# Reading a minibinder interface on a bacterial cupin protein

The starting design is a 91-residue helical minibinder modelled against a bacterial cupin domain-containing protein.

Target sequence: MLSRRGFAGCALCAAVGLVATNVQAQTGGVTRTMLGTSDYPGNGKVSILMTVEIPPNAVIARHTHPGVESSVVMEGEVMLELDGQPARTYKAGEGFQVPPGVPHSGRGGPAASKLAATYIVEKDKPLASPA

Starting binder sequence: NFEEAVREKIAGYSLEEARVALRIVDQLITDAYENIKLGLEGFLANGGGSFPSASDEEIFIASIIAYRNNLRRRKVLEEKLAELEEEAARQ

Modelled complex:
């Protein structure tokens, strides 16, 4: 249990680890960085490239996309719950696809995780809809 | 300041990039909200004096910061989107 040591008196935390952890905590939880987007002229779709950074044990709530998500785990691991399939943990180097309209949720593993994700989705709809 | 940094980052966005960015920020707000909710539920279920683990506490704090910061990003993106939509309508 790190709560007492995480607040003030931890020499390791003060010197190196806590400062790095505090900066990450101060910049927020799950982050999504848009790396690029491309239109699909004539079909009403957009292609989106992003990275998704998931703090340890963080949750990505159950939702759908109006198109296909294709993701690869770059670092750490993610447990994916995809309707119609058993929950599965994907580790670095592994990838998954989520079909259009299929509800899914995720949870980061015990270490920070990073995904490379692409979406081919309808331009005029929300990227994610609660399910 | 925070809003100025966001304005600088998005200054070169096209209309479509701004639209996609707004949708991504909305998902980030939802991500943060759900983790805040889970964190509070876990804190209360653990007796209301401490989190079940240091990791749960870190996620909760980070999620509050993310929620606030993404609301701020959203506001700046809305302003940029309005500008880009006006420009497009003029043409």
């Amino acid at each position: 249990m790190l709560s007492r040591r995480g607040f003030a008196g931890c020499a390791l935390c003060a010197a190196v680890g806590l400062v790095a952890t505090n900066v990450q905590a101060q910049t927020g939880g799950v982050t999504r960085t848009m790396l690029g987007t491309s239109d699909y002229p004539g079909n009403g779709k957009v292609s989106i490239l992003m990275t998704v950074e998931i703090p340890p044990n963080a949750v990505i709530a159950r939702h759908t996309h109006p198109g296909v998500e294709s993701s690869v785990v770059m670092e750490g691991e993610v447990m994916l719950e995809l309707d119609g399939q058993p929950a599965r943990t994907y580790k670095a180097g592994e990838g998954f696809q989520v079909p259009p309209g299929v509800p899914h949720s995720g949870r980061g593993g015990p270490a920070a995780s990073k995904l490379a994700a692409t979406y081919i989705v309808e331009k005029d709809k929300p990227l994610a809809s609660p399910a | 300041n925070f809003e100025e940094a966001v304005r600088e980052k998005i200054a070169g966005y096209s209309l479509e990039e701004a639209r996609v960015a707004l949708r991504i920020v909305d998902q980030l707000i939802t991500d943060a909200y759900e983790n805040i909710k889970l964190g509070l539920e876990g804190f209360l279920a653990n007796g209301g004096g401490s989190f079940p683990s240091a990791s749960d506490e870190e996620i909760f704090i980070a999620s509050i910061i993310a929620y606030r910061n993404n609301l701020r990003r959203r506001k700046v993106l809305e302003e940029k989107l309005a500008e880009l939509e006006e420009e497009a309508a003029r043409q």

Most of the contact comes from the binder's second helix. Its early turns lay V20 and I24 on a strand surface formed by target M34, I48 and M50. In the middle, binder Q27, L28 and D31 surround target R32, and farther along, binder E34, N35 and L38 follow the target loop from A58 to A61. The third helix approaches the same loop through binder S55 and I59.

Every structure and binding effect described here is computed rather than measured. Each candidate makes one substitution in the running best, which is initially the starting design. Substitutions always refer to binder residues.

## The central helix and its neighbour

The first candidate is Q27K. The original glutamine, midway along helix 2, rests against target R32 and A128. The Q27K variant probably binds far less strongly. It has no reliable modelled placement, so its contacts cannot be read, but a positive lysine beside the target's arginine is a plausible source of repulsion.

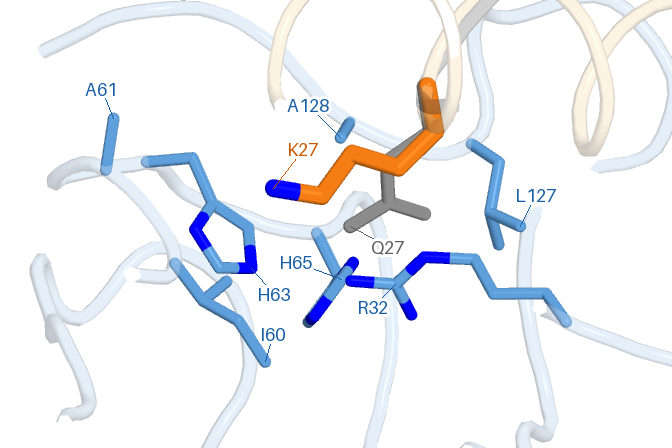
Q27K overlaid on the earlier pose near target R32, H63 and A128, with the old side chain gray, the new one orange and target residues blue. Only one of the repeated predictions is pictured each time, with dashes for its possible hydrogen bonds; some don't hold up in repeat predictions, and the text doesn't count them.

E57F puts an aromatic ring in place of a helix 3 glutamate that has no persistent contact with the target. Predicted binding after E57F is much worse than that of the running best, and the complex has no well-defined arrangement. No lost contact accounts for this result.

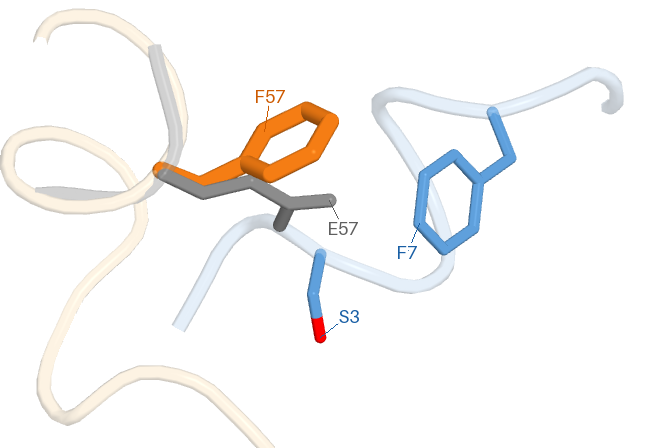
E57F overlaid on the earlier pose, with target S3 and F7.

A54W enlarges a helix 3 alanine that likewise has no regular partner on the target. This candidate is probably far looser than the running best. The binder cannot be placed with confidence; the bulky indole may crowd the target's N-terminal segment, though that is conjecture.

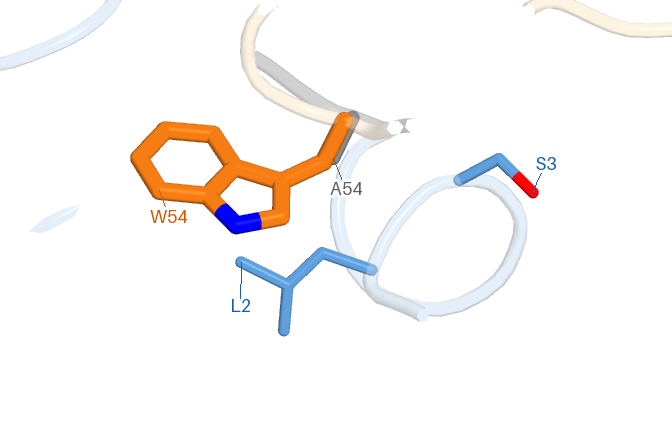
A54W on the earlier pose, beside target L2 and S3.

Back on helix 2, I24Y replaces an isoleucine nestled among target R32, M34 and M50. Should I24Y be adopted, the target is expected to be held far more weakly. No dependable pose emerges. A site that accommodates a compact, branched hydrocarbon may lack room for a long ring with a polar tip.

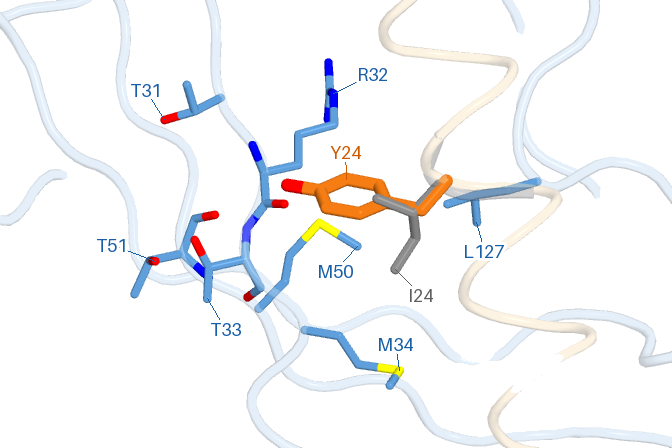
I24Y superimposed on the earlier pose among target R32, M34 and M50.

## Around the target's V59 loop

N35S shortens an asparagine that lies against target A58 and V59 and hydrogen bonds to the V59 backbone. The computed effect on target engagement is a large reduction, and the binder's position becomes uncertain. Serine can also form hydrogen bonds, but it probably cannot reach this backbone from the helix.

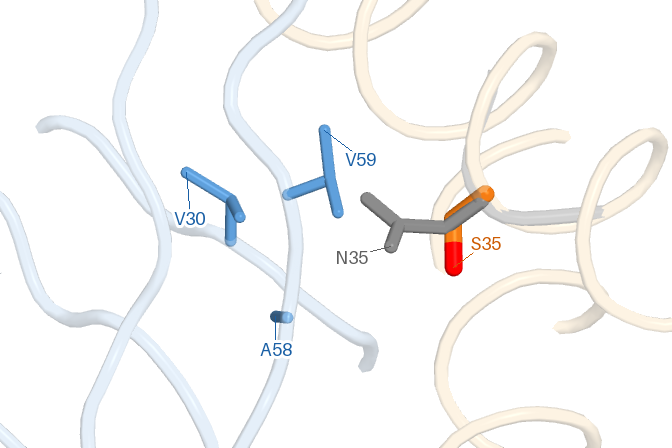
N35S on the earlier pose, with target V30, A58 and V59.

One turn along, L38G removes the leucine side chain that leans on target V59. Swapped into the running best, it is predicted to impair binding severely. No convincing complex forms in the model. Glycine both gives up a hydrophobic contact and makes a helix more flexible, and either could contribute.

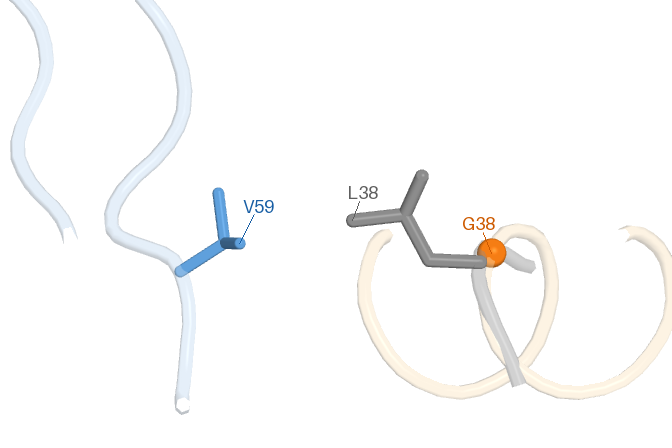
L38G overlaid on the earlier pose next to target V59.

## The flanks of the interface

E58T changes a helix 3 glutamate with no lasting target contact. The E58T variant probably binds much less strongly, and its placement is unresolved. The contacts offer no explanation, although threonine, which branches close to the backbone, generally suits a helix less well than glutamate.

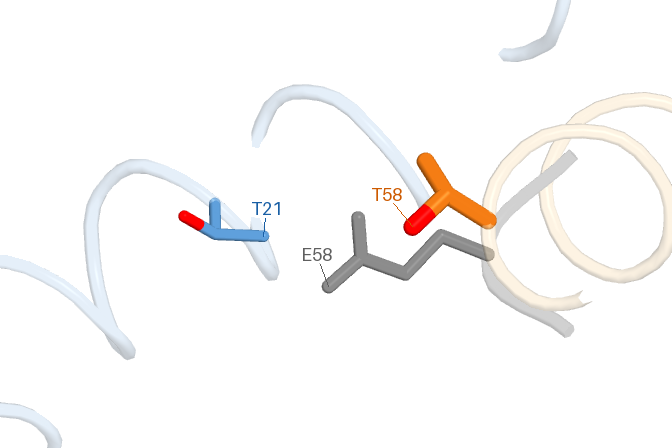
E58T on the earlier pose, with target T21.

E16T alters the beginning of helix 2, where the glutamate sits close to target D39. Predicted binding after E16T is better than that of the running best, so the substitution is carried forward. The threonine only grazes target T37, D39 and V46, while binder E17 gains contact with target M34 and binder R23 with target D124. The likely benefit is relief of repulsion between two negative charges: a replacement can help without making any substantial contact of its own.

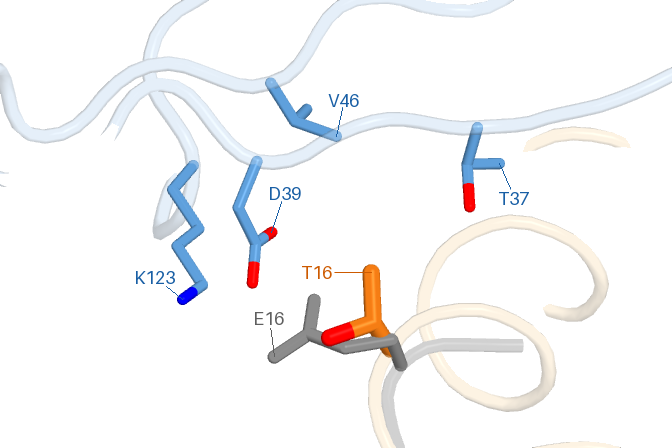
E16T with target T37, D39, V46 and K123.

## The middle of helix 2 and the target's tail

D31G removes an aspartate that, in the new running best, touches target V30 and I60, forms a salt bridge with target R32 and hydrogen bonds to the backbone of target A61. This candidate is probably far looser than the running best, and it yields no trustworthy pose. The aspartate links a target strand to a target loop through charge and hydrogen bonding, a role glycine presumably cannot fill.

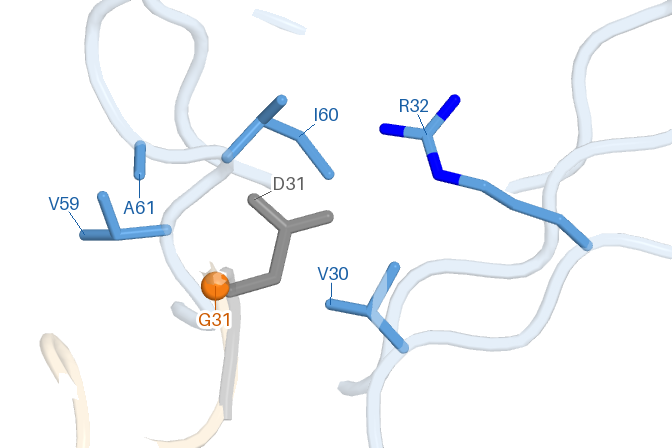
D31G superimposed on the earlier pose among target V30, R32, I60 and A61.

E34R reverses the charge of a glutamate resting on target A61. Should E34R be adopted, the predicted hold on the target will be much weaker. The model settles on no clear arrangement. Arginine's length, or its charge near target R62, could be responsible, but the original contact does not distinguish these possibilities.

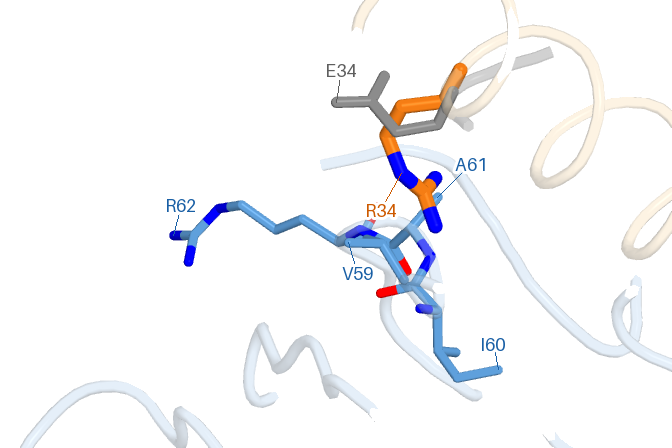
E34R on the earlier pose, near target A61 and R62.

Q27M revisits the glutamine beside target R32 and A128, which now also hydrogen bonds to target H63. Modelled target engagement is reduced relative to the running best. Methionine lies against target R32, L127 and A128, but the hydrogen bond is gone and the binder shifts. Together with Q27K, this suggests that the site prefers a neutral, polar amide to either a positive or a nonpolar side chain.

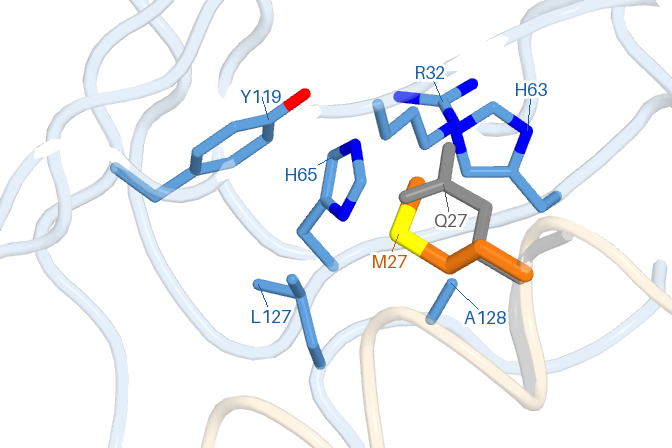
Q27M with target R32, H63, L127 and A128, the old binder overlaid on the new pose.

R23S trims an arginine that stretches along target D124, K125 and P126, hydrogen bonding to the backbones of target K123 and K125. Swapped into the running best, R23S greatly boosts predicted binding, and it is kept alongside E16T. Serine fits against target P126 and L127 and hydrogen bonds to the L127 backbone; elsewhere, binder I65 meets target Q26. The small side chain may let the target's C-terminal tail lie closer while removing a positive charge near its lysines. A well-connected residue, then, is not necessarily the best occupant of its site.

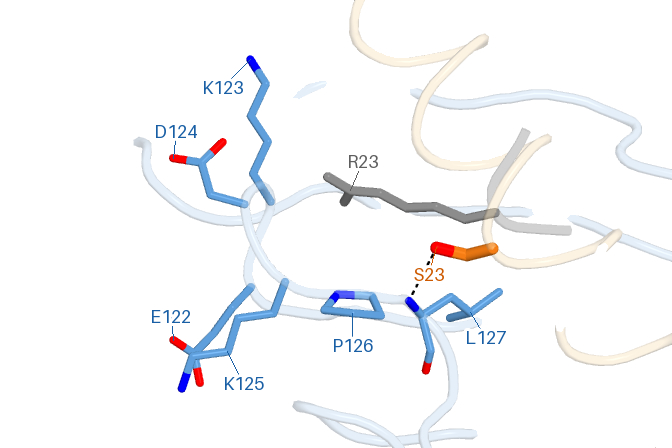
R23S beside the target segment from E122 to L127.

## The far end of helix 2 and the face of helix 3

N35S returns, this time in the E16T/R23S background, where the asparagine still contacts target A58 and V59 and bonds to the V59 backbone. The variant probably binds far less strongly. Serine only brushes target V59, the binder moves, and contacts vanish between binder I59 and target P55 and A58, and between binder I65 and target Q26. The same outcome in two backgrounds suggests that asparagine's reach helps keep the helices in register.

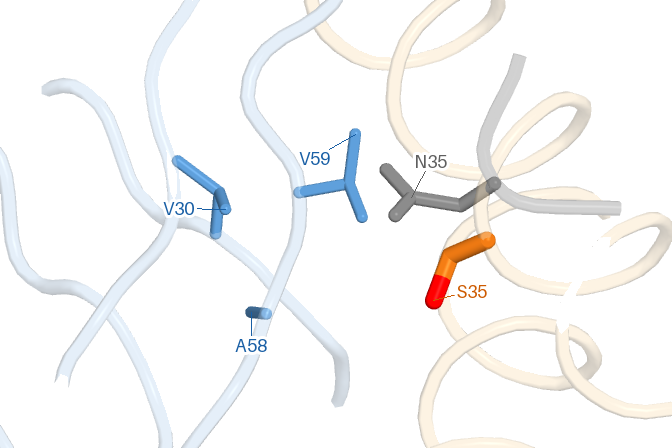
N35S with target V30, A58 and V59.

I59F exchanges the helix 3 isoleucine that sits against target P55 and A58 for phenylalanine. Computed binding after I59F is worse than that of the running best. The ring retains only the contact with target A58, and binder S55 loses its hydrogen bond to target N57. The larger, flatter side chain seems to fit this loop less well.

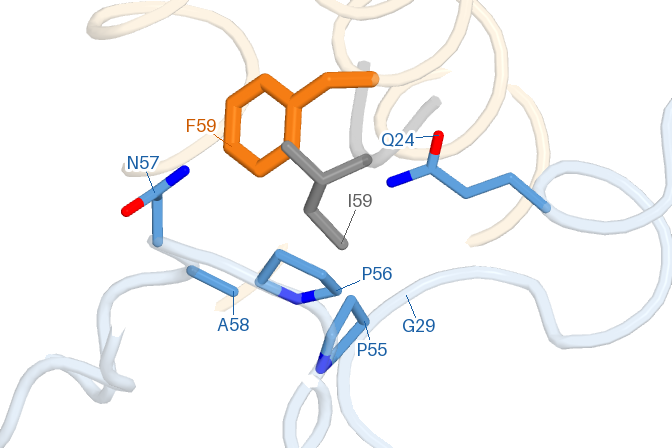
I59F near target P55, P56, N57 and A58.

F43T replaces a phenylalanine late in helix 2 that makes only glancing contact with target A11. This candidate is probably much looser than the running best. Threonine finds no consistent partner, the pose changes, and binder I65 parts from target Q26. So light a contact hardly explains so large an effect; the ring may instead support the binder's own fold.

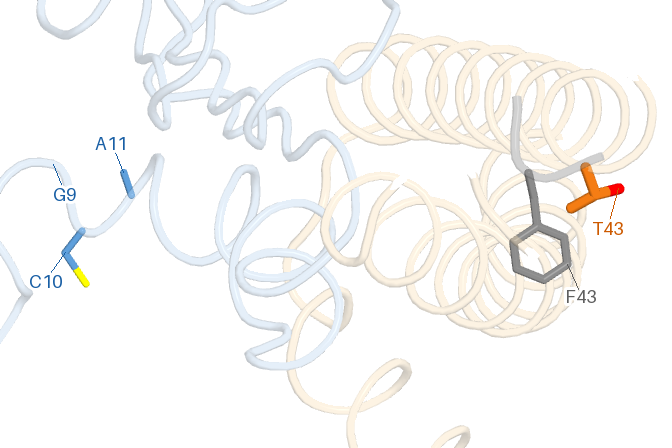
F43T with target G9, C10 and A11.

R68I substitutes a hydrophobic residue for a helix 3 arginine that does not steadily touch the target. Should R68I be adopted, the target is predicted to be held far more weakly. The variant cannot be positioned reliably, and the contacts leave the cause open.

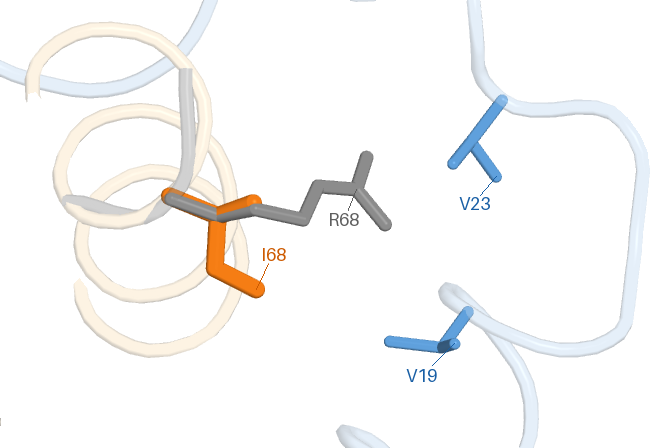
R68I overlaid on the earlier pose, with target V19 and V23.

S55Y enlarges the serine that hydrogen bonds to target N57. Predicted target engagement is comparable to that of the running best, which keeps its serine. Tyrosine rests on target P56 instead, so the new packing may roughly repay the lost hydrogen bond.

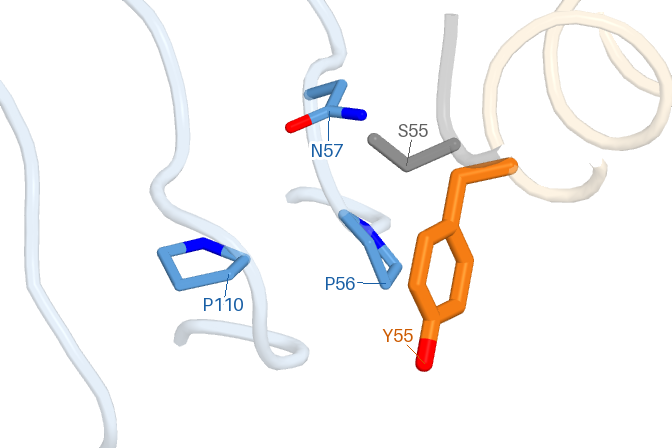
S55Y near target P56, N57 and P110.

## The strand around target R32

L28E introduces a negative charge where a helix 2 leucine covers target V30, T31 and R32. Swapped into the running best, L28E improves predicted binding and is carried forward. Glutamate still touches target T31 and R32, and adds both a salt bridge to R32 and a hydrogen bond to its backbone.

The binder also shifts. Its Q27 now packs against target H63 instead of hydrogen bonding to it, and bonds to the backbone of target A61, a residue that binder T30 also reaches. Binder I24 loses contact with target M34, and binder I65 with target Q26. The gain probably comes from matching both the charge and the available backbone of target R32, which leucine cannot do, although the rearrangement may contribute.

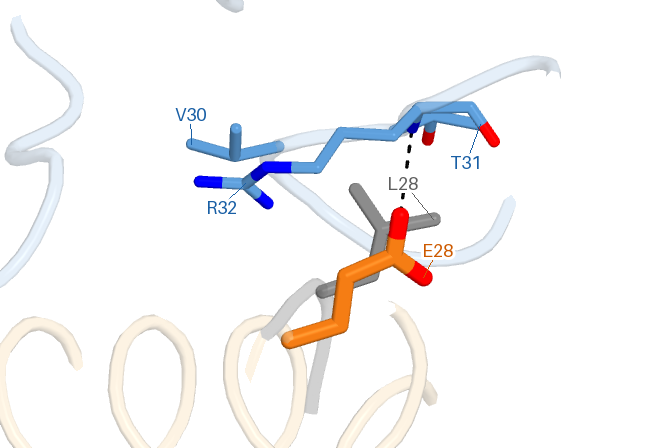
L28E with target V30, T31 and R32.

## The interface as a whole

The best design overall is E16T/R23S/L28E. It is predicted to bind far better than the start, and its interface is modelled with confidence.

Final binder sequence: NFEEAVREKIAGYSLTEARVALSIVDQEITDAYENIKLGLEGFLANGGGSFPSASDEEIFIASIIAYRNNLRRRKVLEEKLAELEEEAARQ

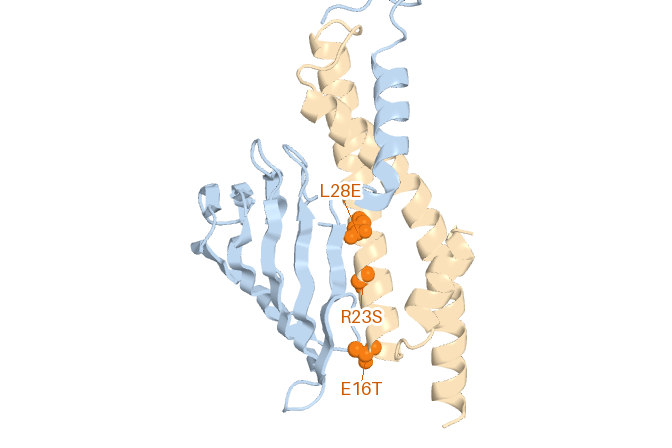
The whole final complex, with the target pale blue, the binder pale orange and the side chains of E16T/R23S/L28E as orange spheres.

The predictions favor a binder whose second helix carries the interface. At its centre, acidic binder residues E28 and D31 pair with target R32, while the amides of binder Q27 and N35 reach the backbone of the target's V59 to A61 loop. Near the start of the helix, the preference is for a small hydrogen-bonding residue at binder position 23, against the target's tail, and a neutral one at position 16, near target D39. Aliphatic side chains suit binder positions 24, 38 and 59, whereas position 55 accepts either serine or tyrosine.

The predictions disfavor aromatic rings at binder positions 24 and 59, positive charge at 27 and 34, a shorter side chain at 35, and glycine at 31 or 38. They also favor retaining binder F43, A54, E57, E58 and R68: these residues touch the target little if at all, yet the one replacement tried at each carries a large predicted cost.